# A minibinder on the surface of a Mesorhizobium DUF982 protein

The binder covers a mixed surface on its target, a DUF982 domain-containing protein from an unclassified Mesorhizobium: helices bearing aromatic and charged side chains, and neighbouring strands and loops with exposed hydrophobic ones. The 70-residue binder meets it with two helices.

Target sequence: MTKKSFGRPVPILVGLGFPRHVENIWQAYDVLNEWPSRGPAHKAAFDACRAGLADEVDAETVRAAFEAFARKAGILAHDVAAEIPGRHQSHCGSRRRLKCPAGHVTC

Starting binder: SNLSPREILDLIDRAYEPARRRYNRRLRRAQRRWRAAGDKGAVKRGFLPPYQRHRRERRRIRRAVLRAAQ

Folding the sequences together gives this model.
């Protein structure tokens, strides 16, 4: 059975800046399924996830496509360590009403 | 099994649709509440519980389809 876990999580922001570590192809697939817009980067990542779940490509190929989607969508968390879960950053909606590029909330 | 992996994924996608519609409705309702109230704490409270419930619901749906396809 082809490995479905990513070698390293893809850290993304959901909602108003809440961190989510995407650790495997199934989690990436679920993020893409719930995403409201269906642009080219979304389609490429969605197709890659389906190929990975069908054992046609390895998980690292899928990870690269999903990371590219997250970057294009503006939700890739480049400094997730500074946003330790459940600490100072959980209030992220406090200062900037537009800081949330997450796909579930229109910013 | 007799179903291809992609056919199973099609079943999962179809089964996901009611849950996705419910989540989108809950998300829109939460967005309206925080805009109306102007309370940033209400935004956090309105987002996380529906989101975590949605993640659990997707896992349940997926597992049921995979089990039935054996």
């Amino acid at each position: 059975m082809t490995k479905k876990s990513f070698g390293r999580p893809v850290p993304i922001l959901v909602g108003l800046g809440f961190p989510r570590h995407v650790e495997n192809i199934w989690q990436a697939y679920d993020v893409l399924n719930e995403w409201p817009s269906r642009g080219p980067a979304h389609k490429a990542a969605f197709d890659a996830c389906r190929a990975g779940l069908a054992d046609e490509v390895d998980a690292e190929t899928v990870r690269a496509a999903f990371e590219a989607f997250a970057r294009k969508a503006g939700i890739l968390a480049h400094d997730v360590a500074a946003e330790i879960p459940g600490r100072h950053q959980s209030h992220c909606g406090s200062r900037r009403r537009l800081k949330c590029p997450a796909g579930h909330v229109t910013c | 099994s007799n179903l291809s992996p992609r056919e199973i994924l099609d079943l999962i996608d179809r089964a996901y649709e009611p849950a996705r519609r419910r989540y989108n409705r809950r998300l829109r309702r939460a967005q309206r509440r925080w805009r109306a109230a102007g309370d940033k704490g209400a935004v956090k409270r309105g987002f996380l519980p529906p989101y975590q419930r949605h993640r659990r619901e997707r896992r349940r749906i997926r597992r049921a389809v995979l089990r039935a396809a054996q």

All structures and outcomes here are computed rather than measured, and real binding may differ. Each design is compared with its parent, the best design so far, and mutations carry forward only where stated.

## The hydrophobic patches and the charged middle

The first design changes R to A at position 14, which has no steady target contact, and L to R at position 48, which rests on target F18. How is binding expected to respond?

It is predicted to be greatly impaired. Neither new residue holds a contact, and the binder shifts. Trading a hydrophobic partner of target F18 for a charge is the likelier cause, though the mutations are not tested separately.

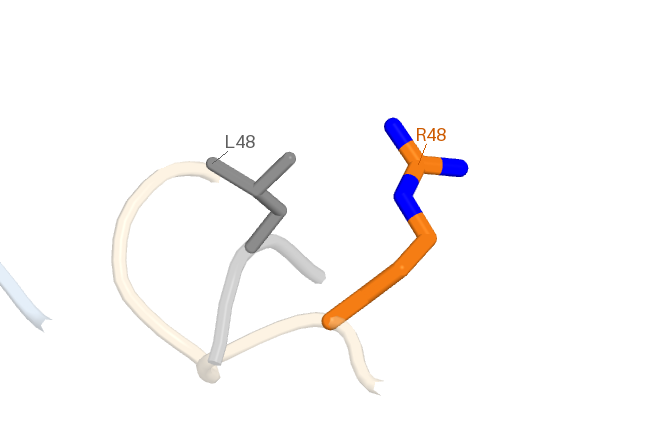
L to R at position 48, with the old binder laid onto the new pose; old side chains are gray, new ones orange and target residues blue, though none is near enough to appear here. In every panel, a dashed line is a polar contact in that particular model; the text follows the consensus of the predictions, so the two can differ.

On helix 1, binder L9 nestles against target W26, R50 and L53. Would L to F at position 9 let a design outcompete the parent?

No, it is predicted to lose by a wide margin. The ring touches target Y29, R50 and L53 but leaves W26, and binder D13 loses its hydrogen bond and salt bridge as the pose moves. Phenylalanine may be too bulky here.

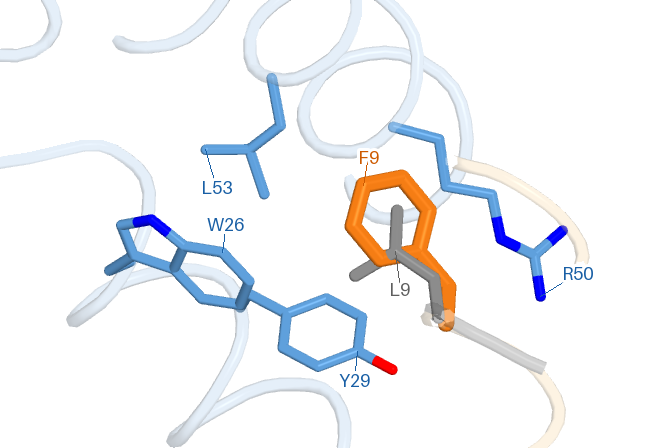
L to F at position 9 among target W26, Y29, R50 and L53, with the old binder laid onto the new pose.

Another design replaces that leucine, L to P at position 9, and adds Y to F at position 16, whose tyrosine hydrogen-bonds to target D30 and touches N33. Does it bind more or less avidly?

Apparently neither, in the prediction. The pose shifts, with proline against target Y29 and L53 and phenylalanine lacking a steady partner. The contacts do not readily explain this tolerance.

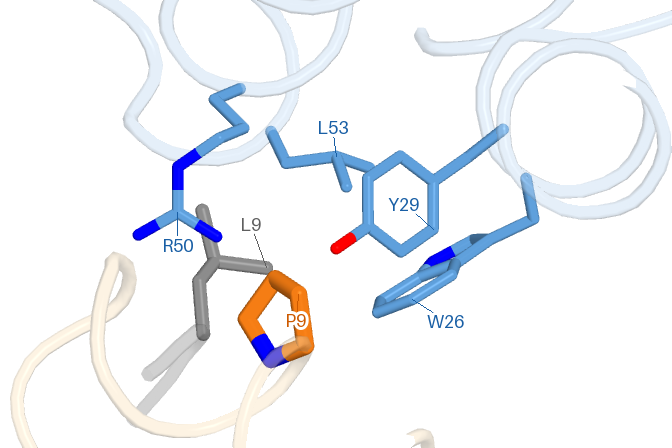
L to P at position 9, with target W26, Y29, R50 and L53.

Binder R20 sits near a like charge, target R38. Does R to E at position 20 leave binding intact?

No, modelled binding is impaired. The glutamate lies against target E34, so it may simply exchange one repulsion for another.

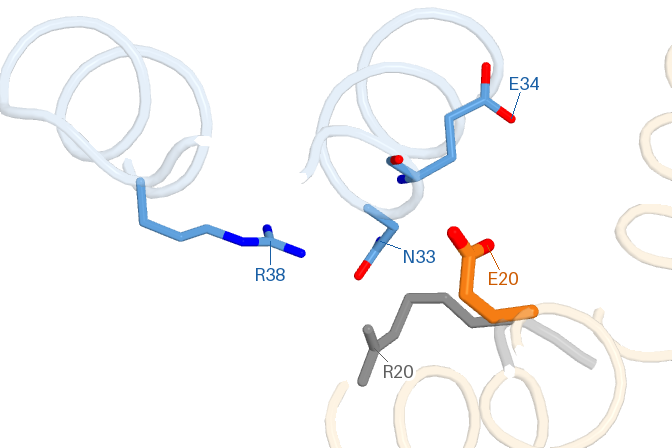
R to E at position 20, with target N33, E34 and R38.

Binder Y16 hydrogen-bonds to target D30, while binder R62 forms a salt bridge with it and leans on target W26. Does Y to R at position 16, with R to M at position 62, outperform the parent?

No, it is predicted to underperform badly. The new arginine pairs with target D30 and methionine keeps only W26, but the binder moves and its K44, F47 and L48 come off target F18. That lost packing may explain the drop, and either mutation could be responsible.

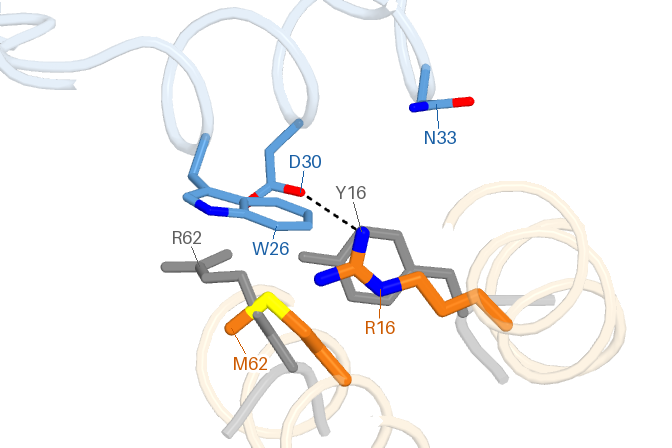
Y to R at position 16 and R to M at position 62, with target W26, D30 and N33.

On helix 2, binder R58 lies against target D30 and forms a salt bridge with E34. What does R to Q at position 58 do to binding?

Predicted binding improves, and this design becomes the parent. Glutamine hydrogen-bonds to the backbone of target D30, while binder L27 and Q31 reach target G15 and L16. The shorter, neutral side chain may let the helices settle more favorably.

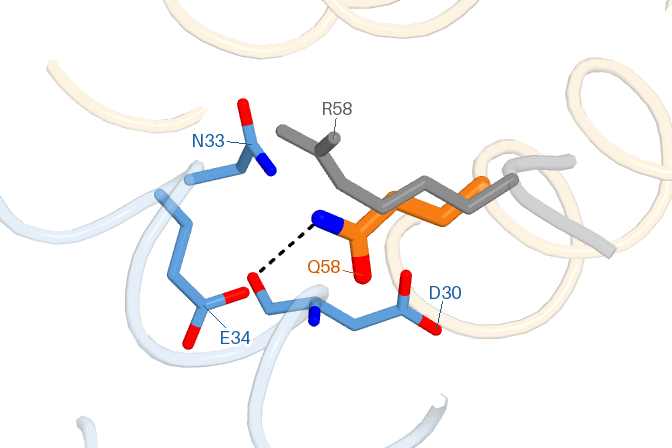
R to Q at position 58, with target D30, N33 and E34.

## The target's helical face and strand edge

Binder R6 pairs with target E56 but also sits near the positive R50. Would Y in its place, R to Y at position 6, outcompete the parent?

Plausibly not; they are modelled as evenly matched. Tyrosine hydrogen-bonds to target E56 and touches R50 and A54, perhaps just offsetting the lost salt bridge.

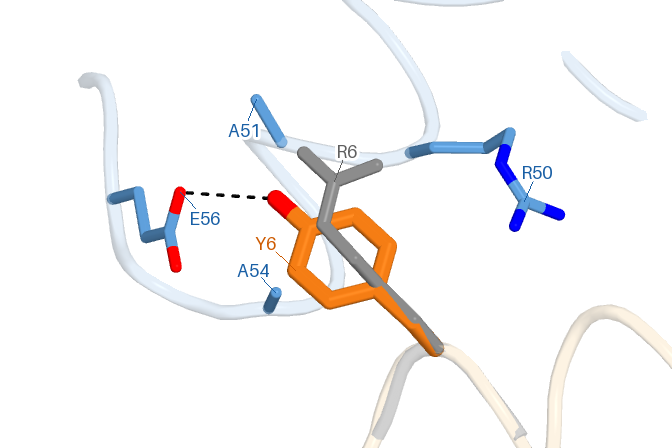
R to Y at position 6 beside target R50, A51, A54 and E56, with the old binder laid onto the new pose.

Binder Y51 covers target V14 and F18 and hydrogen-bonds to target R20. After Y to N at position 51, is binding more or less avid?

Far less avid, the prediction suggests. Asparagine hydrogen-bonds to target E34 instead, and the pose shifts. A small amide probably cannot replace a ring on the hydrophobic strand residues.

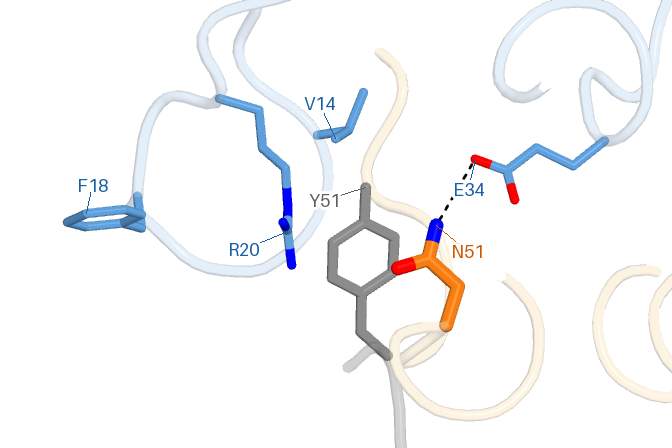
Y to N at position 51, with target V14, F18, R20 and E34.

Binder D13 hydrogen-bonds to target Y29 and pairs with R50, while binder N24 grazes target E34. Does D to E at position 13, with N to L at position 24, leave binding intact?

Yes, and predicted binding improves, so both mutations join the parent. Glutamate keeps the polar links and adds packing against target Y29 and F46, while leucine meets target P36. Longer reach, added hydrophobic contact or both may account for the gain.

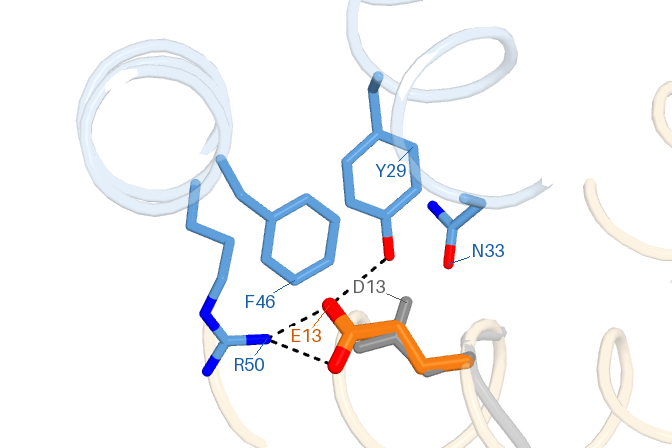
D to E at position 13, with target Y29, N33, F46 and R50.

Binder F47 rests on target L16 and F18; binder Y51 touches target V14 and F18 and hydrogen-bonds to target R20 and E34. Does F to Y at position 47, with Y to Q at position 51, outperform the parent?

No, its computed performance is far worse. In a shifted pose, the new tyrosine lies on target W35 and glutamine has no steady partner. Removing the ring at position 51 is costly even alone, so the effect of position 47 remains uncertain.

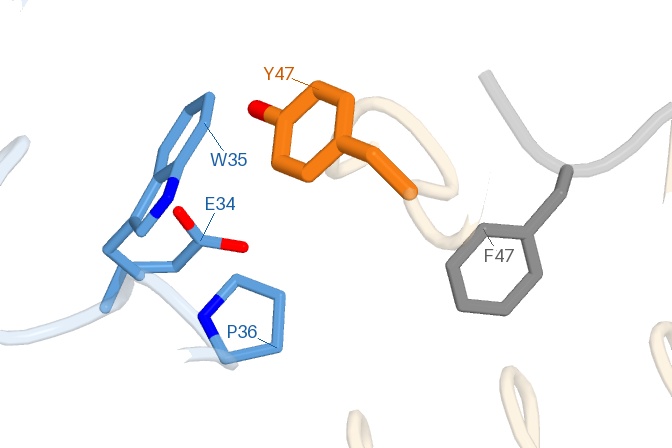
F to Y at position 47 near target E34, W35 and P36, with the old binder laid onto the new pose.

## The target's loops

Binder W34 touches target L16, and binder G46 has no steady contact. What follows for binding from W to F at position 34 with G to A at position 46?

Predicted binding is essentially unchanged. Phenylalanine still meets target L16 and alanine gains no partner, so the smaller ring seems sufficient.

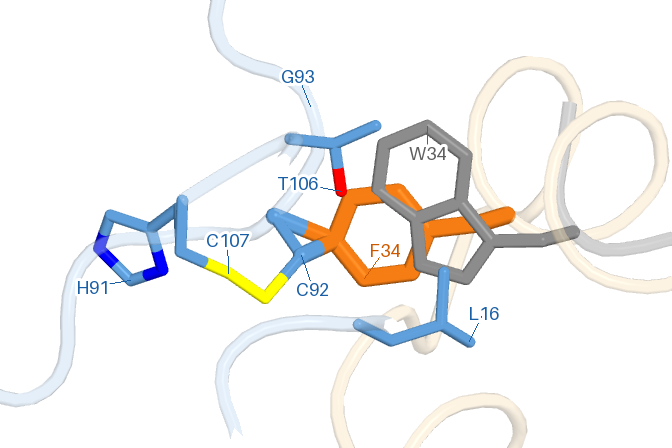
W to F at position 34, with target residues including L16 and T106.

Binder R35 only brushes target T106. Would R to V at position 35 win out over the parent?

Plausibly not; the prediction puts them about level. Valine makes no lasting contact, and there is probably little to lose here.

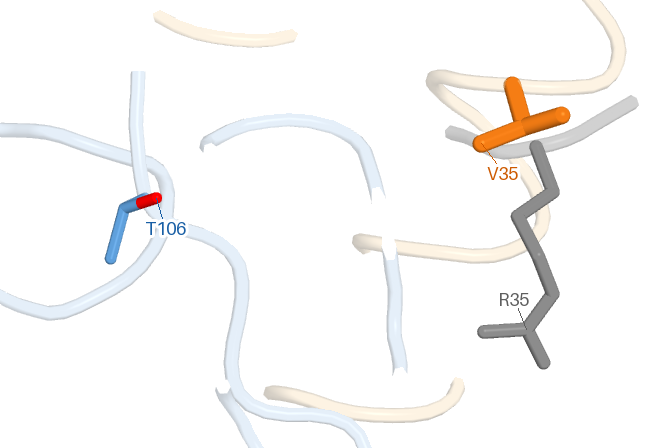
R to V at position 35, with target T106.

## The acidic centre and its flanks

Binder Y16 still hydrogen-bonds to target D30 and leans on N33. After Y to E at position 16, does the binder hold on more or less avidly?

Much less avidly, as modelled. Glutamate hydrogen-bonds to target N33 but puts a negative charge beside D30, and binder L9 and I12 lose links to target Y29. Repulsion is a likely cause, consistent with the earlier tolerance of a design carrying uncharged phenylalanine here.

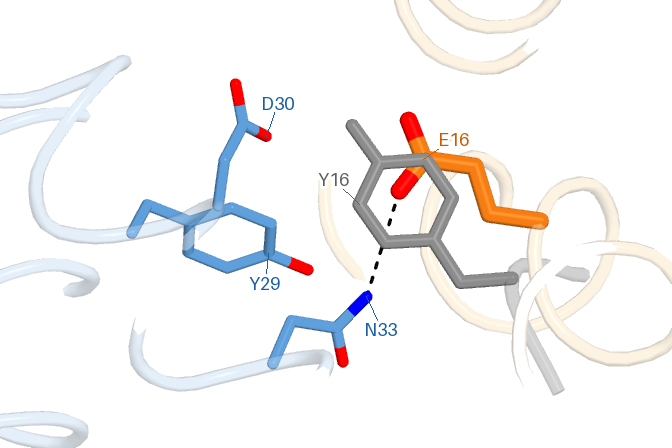
Y to E at position 16, with target Y29, D30 and N33.

Binder Y23 lies against target E34. Does Y to I at position 23 preserve binding?

Yes, predicted binding is essentially untouched. Isoleucine only skims target E34, while gains and losses elsewhere may cancel.

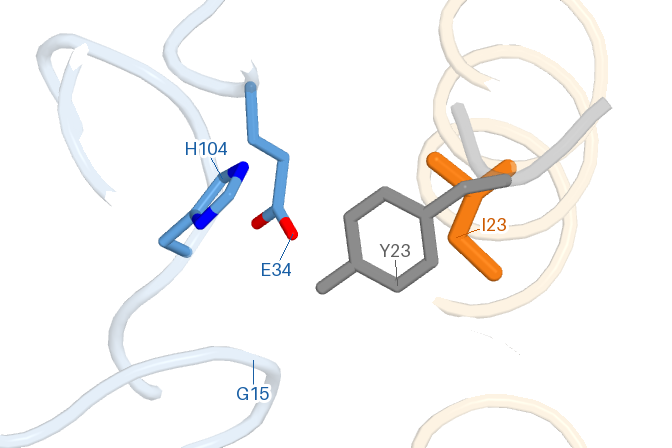
Y to I at position 23, with target G15, E34 and H104.

Binder E13 engages target Y29, F46 and R50, and binder L24 sits on target P36. Does E to D at position 13, with L to H at position 24, outperform the parent?

No, it is expected to underperform. Aspartate keeps the hydrogen bond and salt bridge but loses the packing, and histidine leaves target P36 to graze E34. This suggests that packing matters, without showing which position matters more.

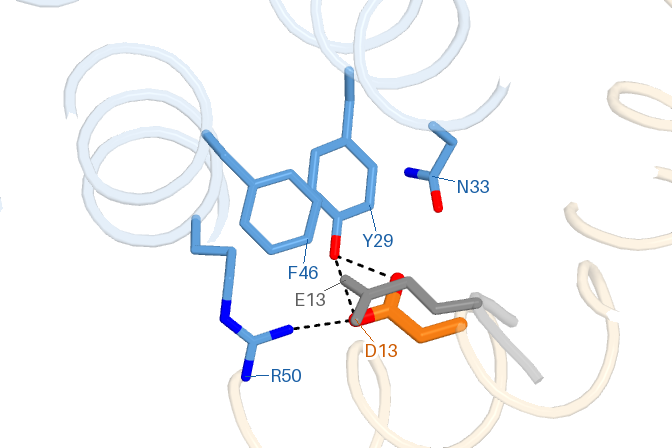
E to D at position 13, with target Y29, N33, F46 and R50.

Binder K44 lies along target L16, G17 and F18, hydrogen-bonding to the G17 backbone; binder R62 touches target W26 and pairs with D30. How does K to M at position 44, with R to K at position 62, affect binding?

Computed binding stays about the same. Methionine keeps the packing without the hydrogen bond, and lysine takes over both of arginine's roles. That backbone bond appears dispensable.

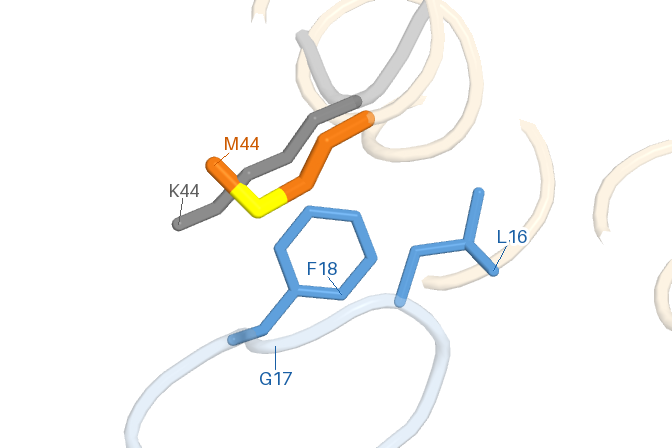
K to M at position 44, with target L16, G17 and F18.

## The whole interface

The best design carries R to Q at position 58, D to E at position 13 and N to L at position 24. It is predicted to bind far better than the start, with a confidently modelled interface.

Final binder: SNLSPREILDLIERAYEPARRRYLRRLRRAQRRWRAAGDKGAVKRGFLPPYQRHRREQRRIRRAVLRAAQ

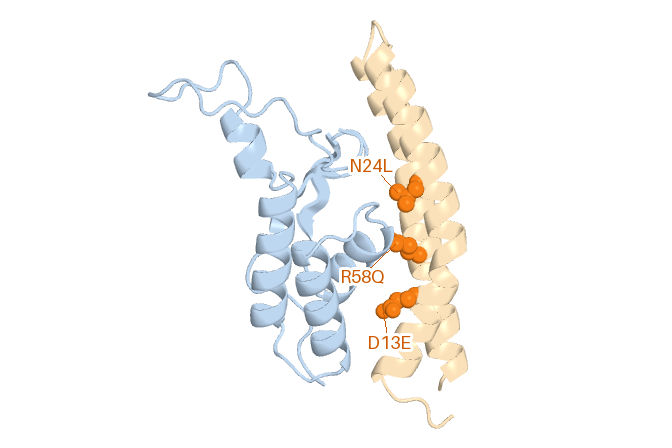
The final complex, with the target pale blue, the binder pale orange and side chains that differ from the start as orange spheres.

On helix 1, the predictions favor leucine over phenylalanine at position 9, beside target W26 and L53, and an uncharged aromatic residue at 16, near target D30. They favor, as a pair, glutamate at 13 to reach target Y29, F46 and R50, and leucine at 24 for target P36. At position 20, arginine does better than glutamate.

On helix 2, they favor hydrophobic cover for target V14, L16 and F18, supplied by binder F47, L48 and Y51, with the clearest evidence for Y51. Glutamine suits position 58, and a long, positive side chain at 62 fits target W26 and D30.

Binder positions 6, 23, 34, 35, 44 and 46 tolerate the substitutions tried. The predictions argue against extra bulk at 9, an acid at 16 or 20, and a small amide at 51. Arginine at 16 or 48 also looks risky, although each appears only alongside another mutation.